Side-chain swaps in a minibinder for a PIN domain protein

The target is a bacterial PIN domain-containing protein: MNVLLDTNILTRWVNPQDRMHTTAVQALKAIRLAGHVCVLVPQNIFEFWAVATRPLQANGLGLSTEESVLEVDRLALPLFKILLDERGILAQWRKLVEDHQVQGKPTHDARLVAAMLRHRITHLLTFNTGDFTRYTEITIVHPDDVVSGMALGPTGP

The starting minibinder is: SVKEELEKMLPLIDKYVKEDNPKGAIKVAFDALDFQRKNSGDKSPEAFKIFKKIVKELGKLLSPYA

Every structure and every effect of a swap described here comes from computation, not measurement.

Does swapping the binder's Pro22 to Glu, Gln36 to Met and Arg37 to His compromise binding? It doesn't; predicted binding strengthens, and this candidate becomes the running best. Arg37 pairs with target Glu71 but sits near the like charge of target Arg74. His37 hydrogen-bonds to Glu71, keeps the packing against target Trp13 and Val14, and adds Pro16. Met36 rests against Arg74 where glutamine makes a hydrogen bond, and binder position 22 has no steady contact. Less repulsion may help, though no swap is tested alone.

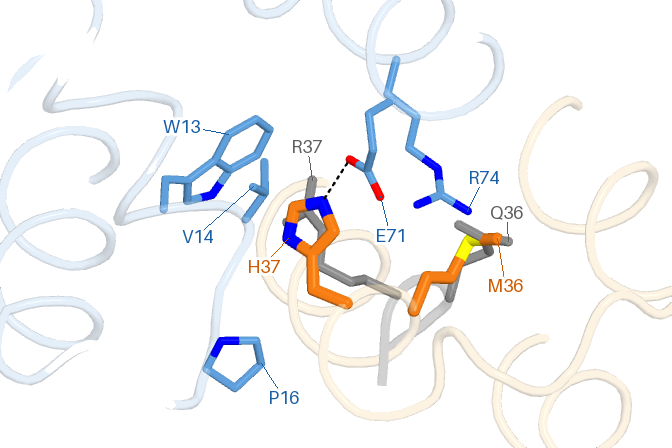
Arg37 to His and Gln36 to Met, with old side chains gray, new ones orange, and target Trp13, Val14, Pro16, Glu71 and Arg74 blue. Here and below, any dashes link polar atoms that lie close in one sampled model; some don't hold up in repeat predictions, and the text doesn't count them.

Would Glu22 to Leu, Ala29 to Leu and Leu58 to Phe make this a weaker binder? Yes, weaker in the prediction, so the running best stands. Binder position 29 still touches target Leu79, position 58 shifts from there to target Pro78, and position 22 stays unengaged. The added bulk may fit this loop poorly.

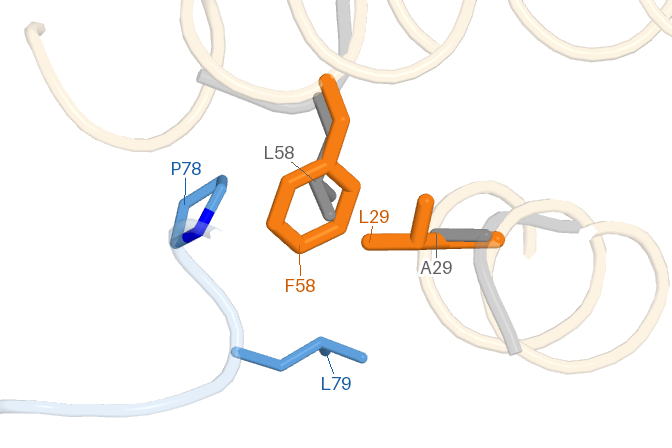
Leu58 to Phe and Ala29 to Leu beside target Pro78 and Leu79.

Should we worry that Ile26 to Phe might wreck binding? Yes, binding is predicted to worsen greatly, and the candidate is dropped. Ile26, on the binder's second helix, lies against target Arg32 and Leu33. With the ring in this sequence, the binder cannot be placed reliably, so there are no new contacts to explain the loss.

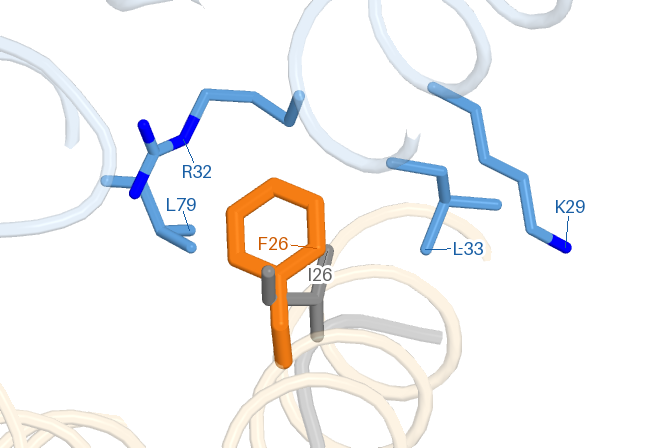
Ile26 to Phe near target Lys29, Arg32, Leu33 and Leu79.

Do Phe30 to Tyr, Lys38 to Tyr and Leu62 to Glu favor or disfavor binding? Together they disfavor predicted binding and are not kept. Like Phe30, Tyr30 nestles among target Leu28, Lys29, Arg32 and Leu79, and it adds a hydrogen bond to the Leu79 backbone. Tyr38 stays against target Pro16, while Glu62 gives up leucine's faint contact with target Arg32 and Pro78. Despite some new contacts elsewhere, binder Ala29 and Leu58 both leave Leu79, which may outweigh the gains.

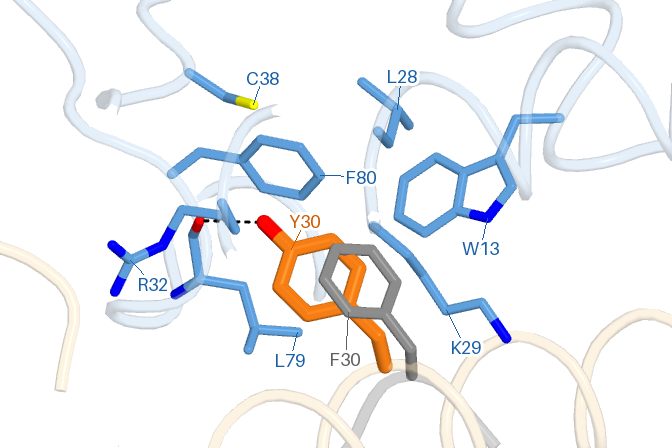
Phe30 to Tyr among target residues including Leu28, Lys29, Arg32 and Leu79.

If we introduce Pro11 to Lys and Ser40 to Gly, should the binder improve? No, expect a steep decline; the running best is unchanged. Neither Pro11, in the binder's first helix, nor Ser40, in a loop, steadily touches the target, and the candidate's placement is uncertain. Contacts do not explain this result.

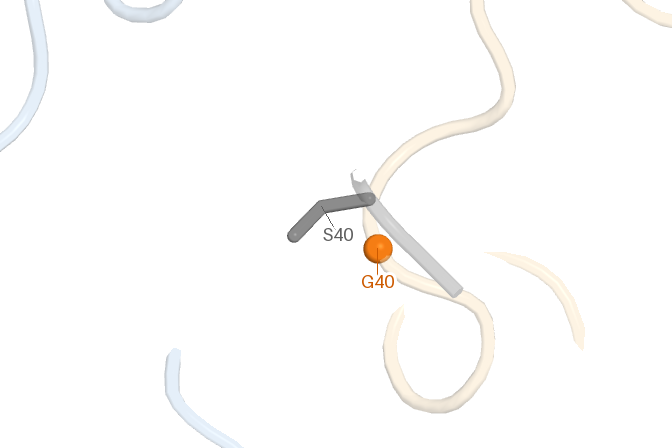
Ser40 to Gly, with no target residue close enough to draw.

Do Asp31 to Gln, Lys38 to Leu and Lys43 to Ile compromise binding relative to the running best? Yes, the predicted loss is large, and they are discarded. The original residues form a salt bridge with target Lys29, lean on target Pro16 and touch target Glu67, respectively. Removing their charges may spoil the electrostatic match, but the modelled complex is too uncertain to tell.

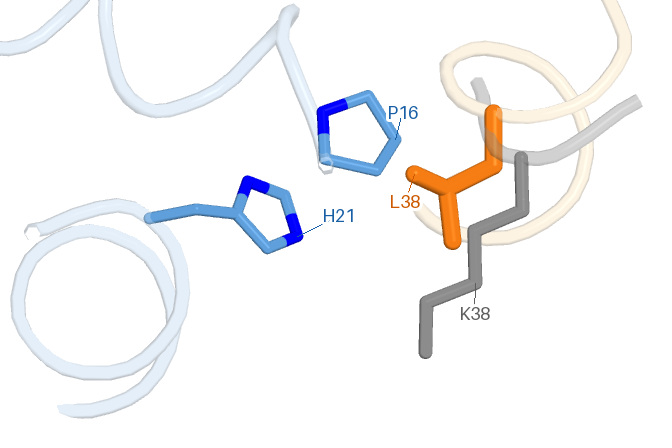
Lys38 to Leu near target Pro16 and His21, with the candidate laid onto the earlier design's pose.

Does swapping the binder's Leu33 to Trp hurt binding? Yes, computed binding suffers, so leucine stays. It sits against target Trp13 and Arg74, where a double ring may be too large. That remains a guess, because the candidate has no dependable binding arrangement.

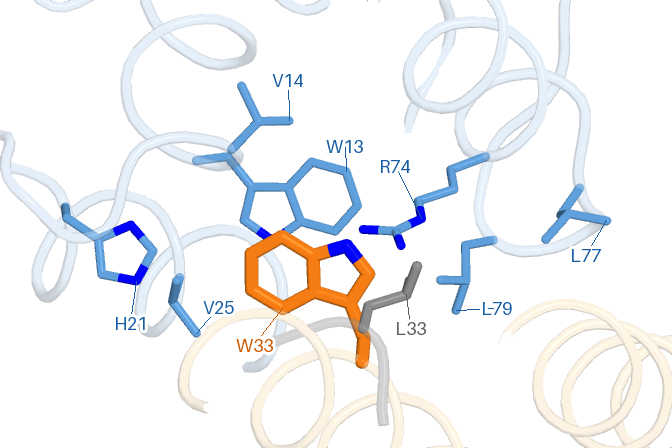
Binder Leu33 to Trp amid target residues including Trp13, Arg74, Leu77 and Leu79.

Might Ile13 to Val and Lys27 to Glu make a weaker binder? Not weaker; it is predicted to be much stronger, and it becomes the running best. Lys27 touches target Leu33. Glu27 keeps that contact and adds packing and a salt bridge with target Lys29. On the binder's third helix, Leu62 gains a backbone hydrogen bond to target Arg32 and Pro64 meets target Pro78 and Lys81, while Leu58 leaves target Leu79. Charge reversal is a plausible cause, although Val13, off the interface, could contribute.

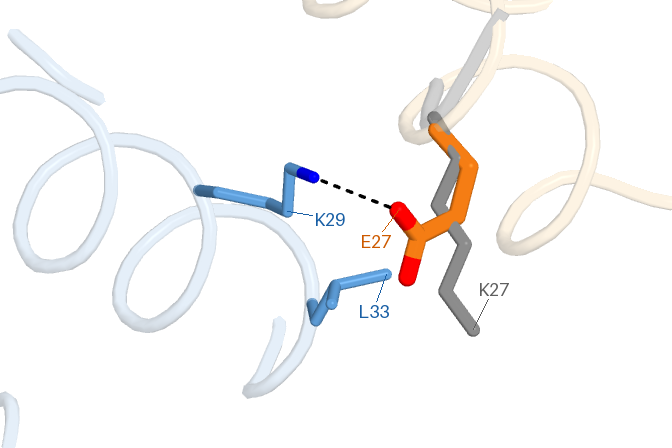
Lys27 to Glu beside target Lys29 and Leu33.

Is there reason to worry about Ala29 to Val? Yes, predicted binding worsens sharply, and alanine is retained. Both side chains touch target Leu79, but the contacts just gained by binder Leu62 and Pro64 disappear. Since the candidate with leucine here also declines, this spot may have room only for something small.

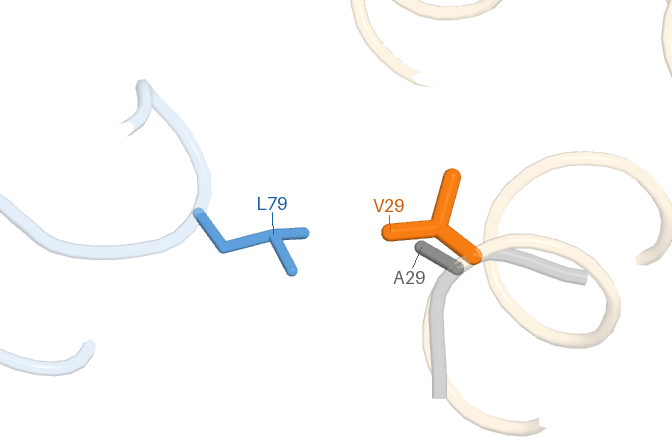
Ala29 to Val next to target Leu79.

Is binding favored or disfavored by Glu27 to Tyr, Leu62 to Glu and Pro64 to Arg? It is strongly disfavored in the prediction, and none carries forward. Tyr27 still touches target Lys29 and Leu33 but cannot form the salt bridge. Glu62 replaces a backbone hydrogen bond to target Arg32 with a salt bridge, and Arg64 loses proline's hold on target Pro78 and Lys81. Among other shifts, binder Ala29 leaves target Leu79. The new charge pair apparently cannot offset the losses.

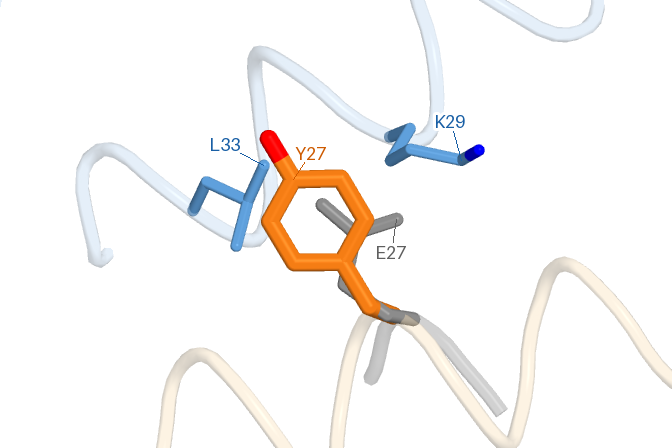
Glu27 to Tyr beside target Lys29 and Leu33.

Should we expect Lys38 to Ala to improve the binder? No, expect a decline, so lysine stays. Its long side chain rests on target Pro16, which alanine hardly reaches, and the salt bridge from binder Asp31 to target Lys29 also goes. Length alone may not suffice, since the candidates with tyrosine or leucine here also decline, albeit with other swaps.

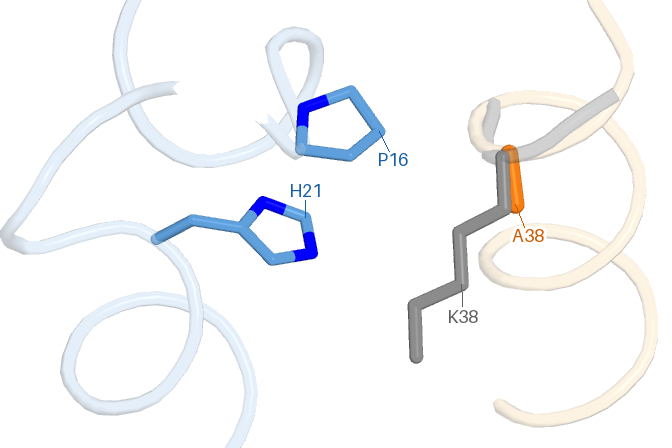
Lys38 to Ala near target Pro16 and His21.

Does Asp20 to Asn compromise binding relative to the running best? No, the two are predicted to be about equal, and the swap is not adopted. This binder loop position makes no lasting target contact with either side chain, so its charge seems to matter little.

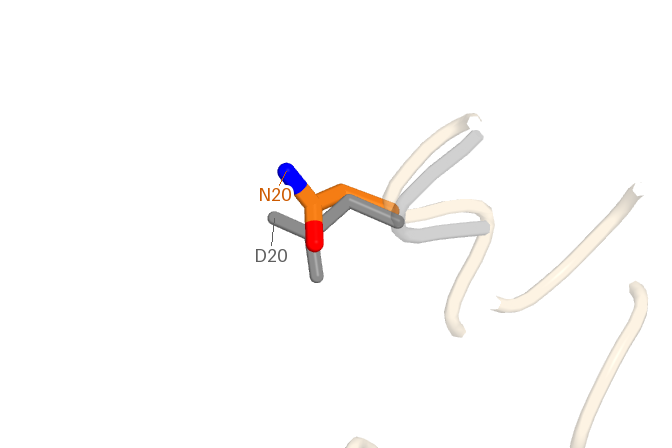
Asp20 to Asn, with no target residue near enough to show.

Do Tyr16 to His, Glu27 to Ala and Leu33 to Ile in the binder impair binding? Yes, modelled binding is impaired, and the running best holds. Ala27 loses the salt bridge and only grazes target Lys29. Ile33 keeps target Trp13 and Leu77 but misses Arg74, while binder position 16 remains off the interface. Binder Leu62 and Pro64 lose contacts too, and any of these losses could matter.

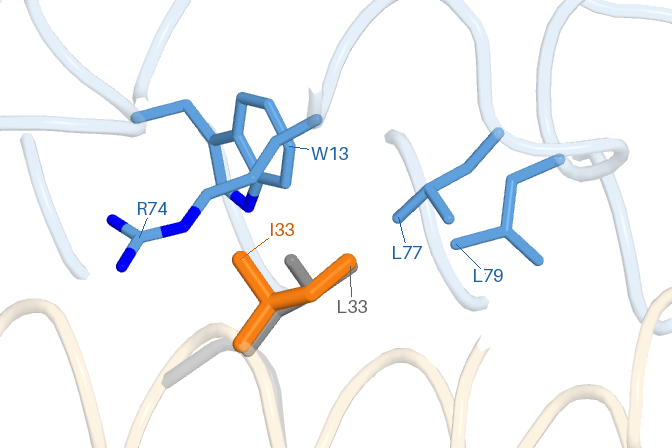
Binder Leu33 to Ile among target Trp13, Arg74, Leu77 and Leu79.

Would Ile26 to Leu make this a weaker binder? Yes, it is predicted to be weaker and is set aside. Both isomers lie against target Arg32 and Leu33, but with leucine, binder Glu27 no longer touches that Leu33. The different branching may disturb the local fit.

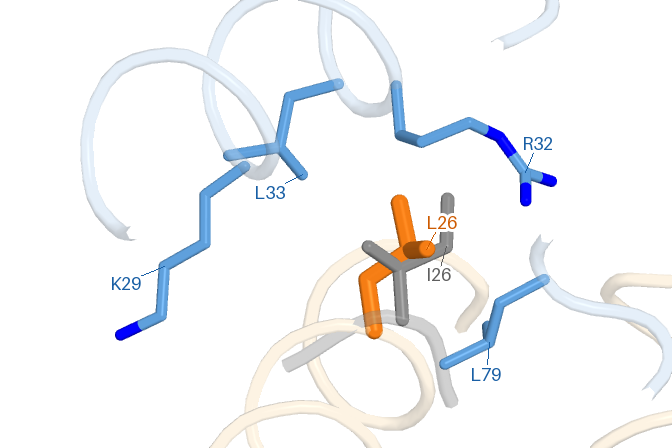
Ile26 to Leu near target Lys29, Arg32, Leu33 and Leu79.

Should we fear that Leu62 to Asp will wreck binding? Yes, a large drop is predicted, so leucine remains. The backbone hydrogen bond to target Arg32 vanishes, binder Pro64 leaves target Pro78 and Lys81, and binder His37 leaves target Pro16, although binder Phe48 and Tyr65 gain contacts. Short, charged aspartate may unsettle the end of the third helix. Both candidates with glutamate here also decline.

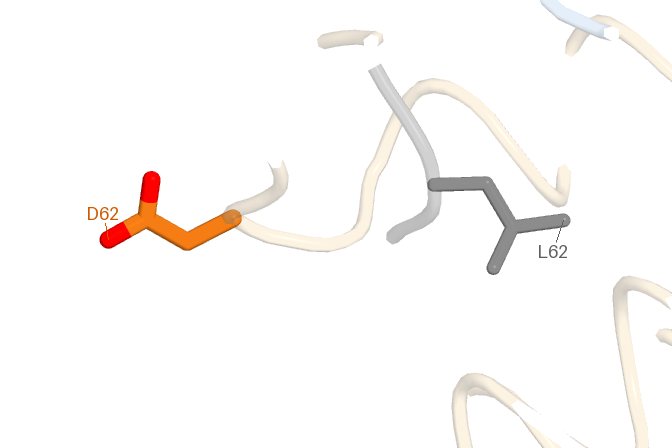
Leu62 to Asp, with the old binder laid onto the new pose and no target residue close enough to draw.

Does Ile26 to Phe, made on the present running best, favor or disfavor binding? It greatly favors predicted binding and is kept. Where isoleucine touches target Arg32 and Leu33, the ring spans target Arg32, Pro78 and Leu79. Binder Glu22 gains a salt bridge with Arg32, binder Lys23 hydrogen-bonds to the backbone of target Leu33, and binder Asp34 meets target Val25. Binder Glu27 loses its bridge to target Lys29, and binder Val55 leaves target Leu77. This candidate differs from the earlier Phe26 candidate only by Val13 and Glu27, so the ring's benefit appears to depend on one or both.

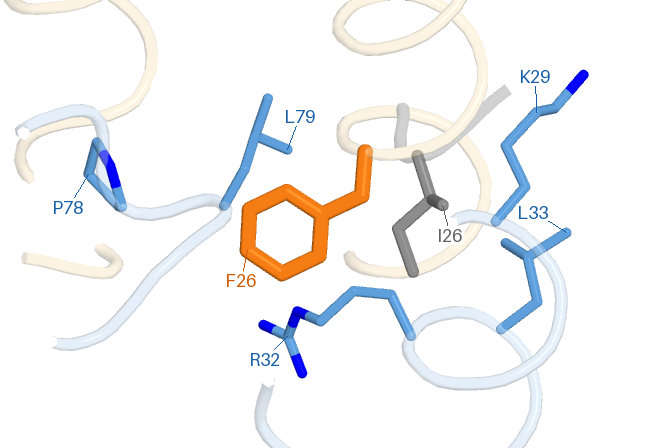
Ile26 to Phe among target Lys29, Arg32, Leu33, Pro78 and Leu79.

That candidate is the best overall, with a confidently modelled interface and far better predicted binding than the start. It carries Ile13 to Val, Pro22 to Glu, Ile26 to Phe, Lys27 to Glu, Gln36 to Met and Arg37 to His.

Its sequence is: SVKEELEKMLPLVDKYVKEDNEKGAFEVAFDALDFMHKNSGDKSPEAFKIFKKIVKELGKLLSPYA

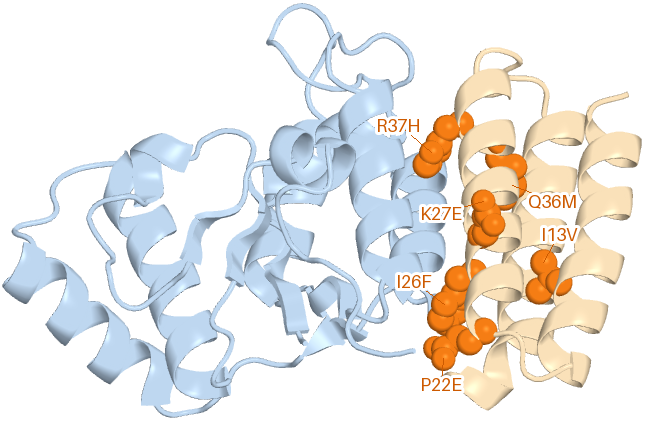
The final complex, with the target pale blue, the binder pale orange and the side chains that differ from the start as orange spheres.

Against this target, the predictions favor a second helix with a closely fitted nonpolar face. Aromatic rings at binder positions 26 and 30 cover target Arg32 and Leu79, a small alanine at 29 sits against Leu79, and leucine at 33 reaches target Trp13, Arg74, Leu77 and Leu79. Near target Arg74, the favored designs pair binder Met36 with His37, which can hydrogen-bond without arginine's fixed charge. The binder's third helix adds packing through Phe48, Val55, Leu58 and Leu62.

Around that face, the favored design has complementary charges: binder Glu22 with target Arg32, binder Asp31 with target Lys29, and binder Lys43 with target Glu67. It also has glutamate rather than lysine at binder position 27, and keeps binder Lys38 against target Pro16. The predictions argue against enlarging the binder's Ala29, putting tryptophan at 33, trimming Lys38 or placing an acid at 62, and they favor Phe26 only once Val13 and Glu27 are in place.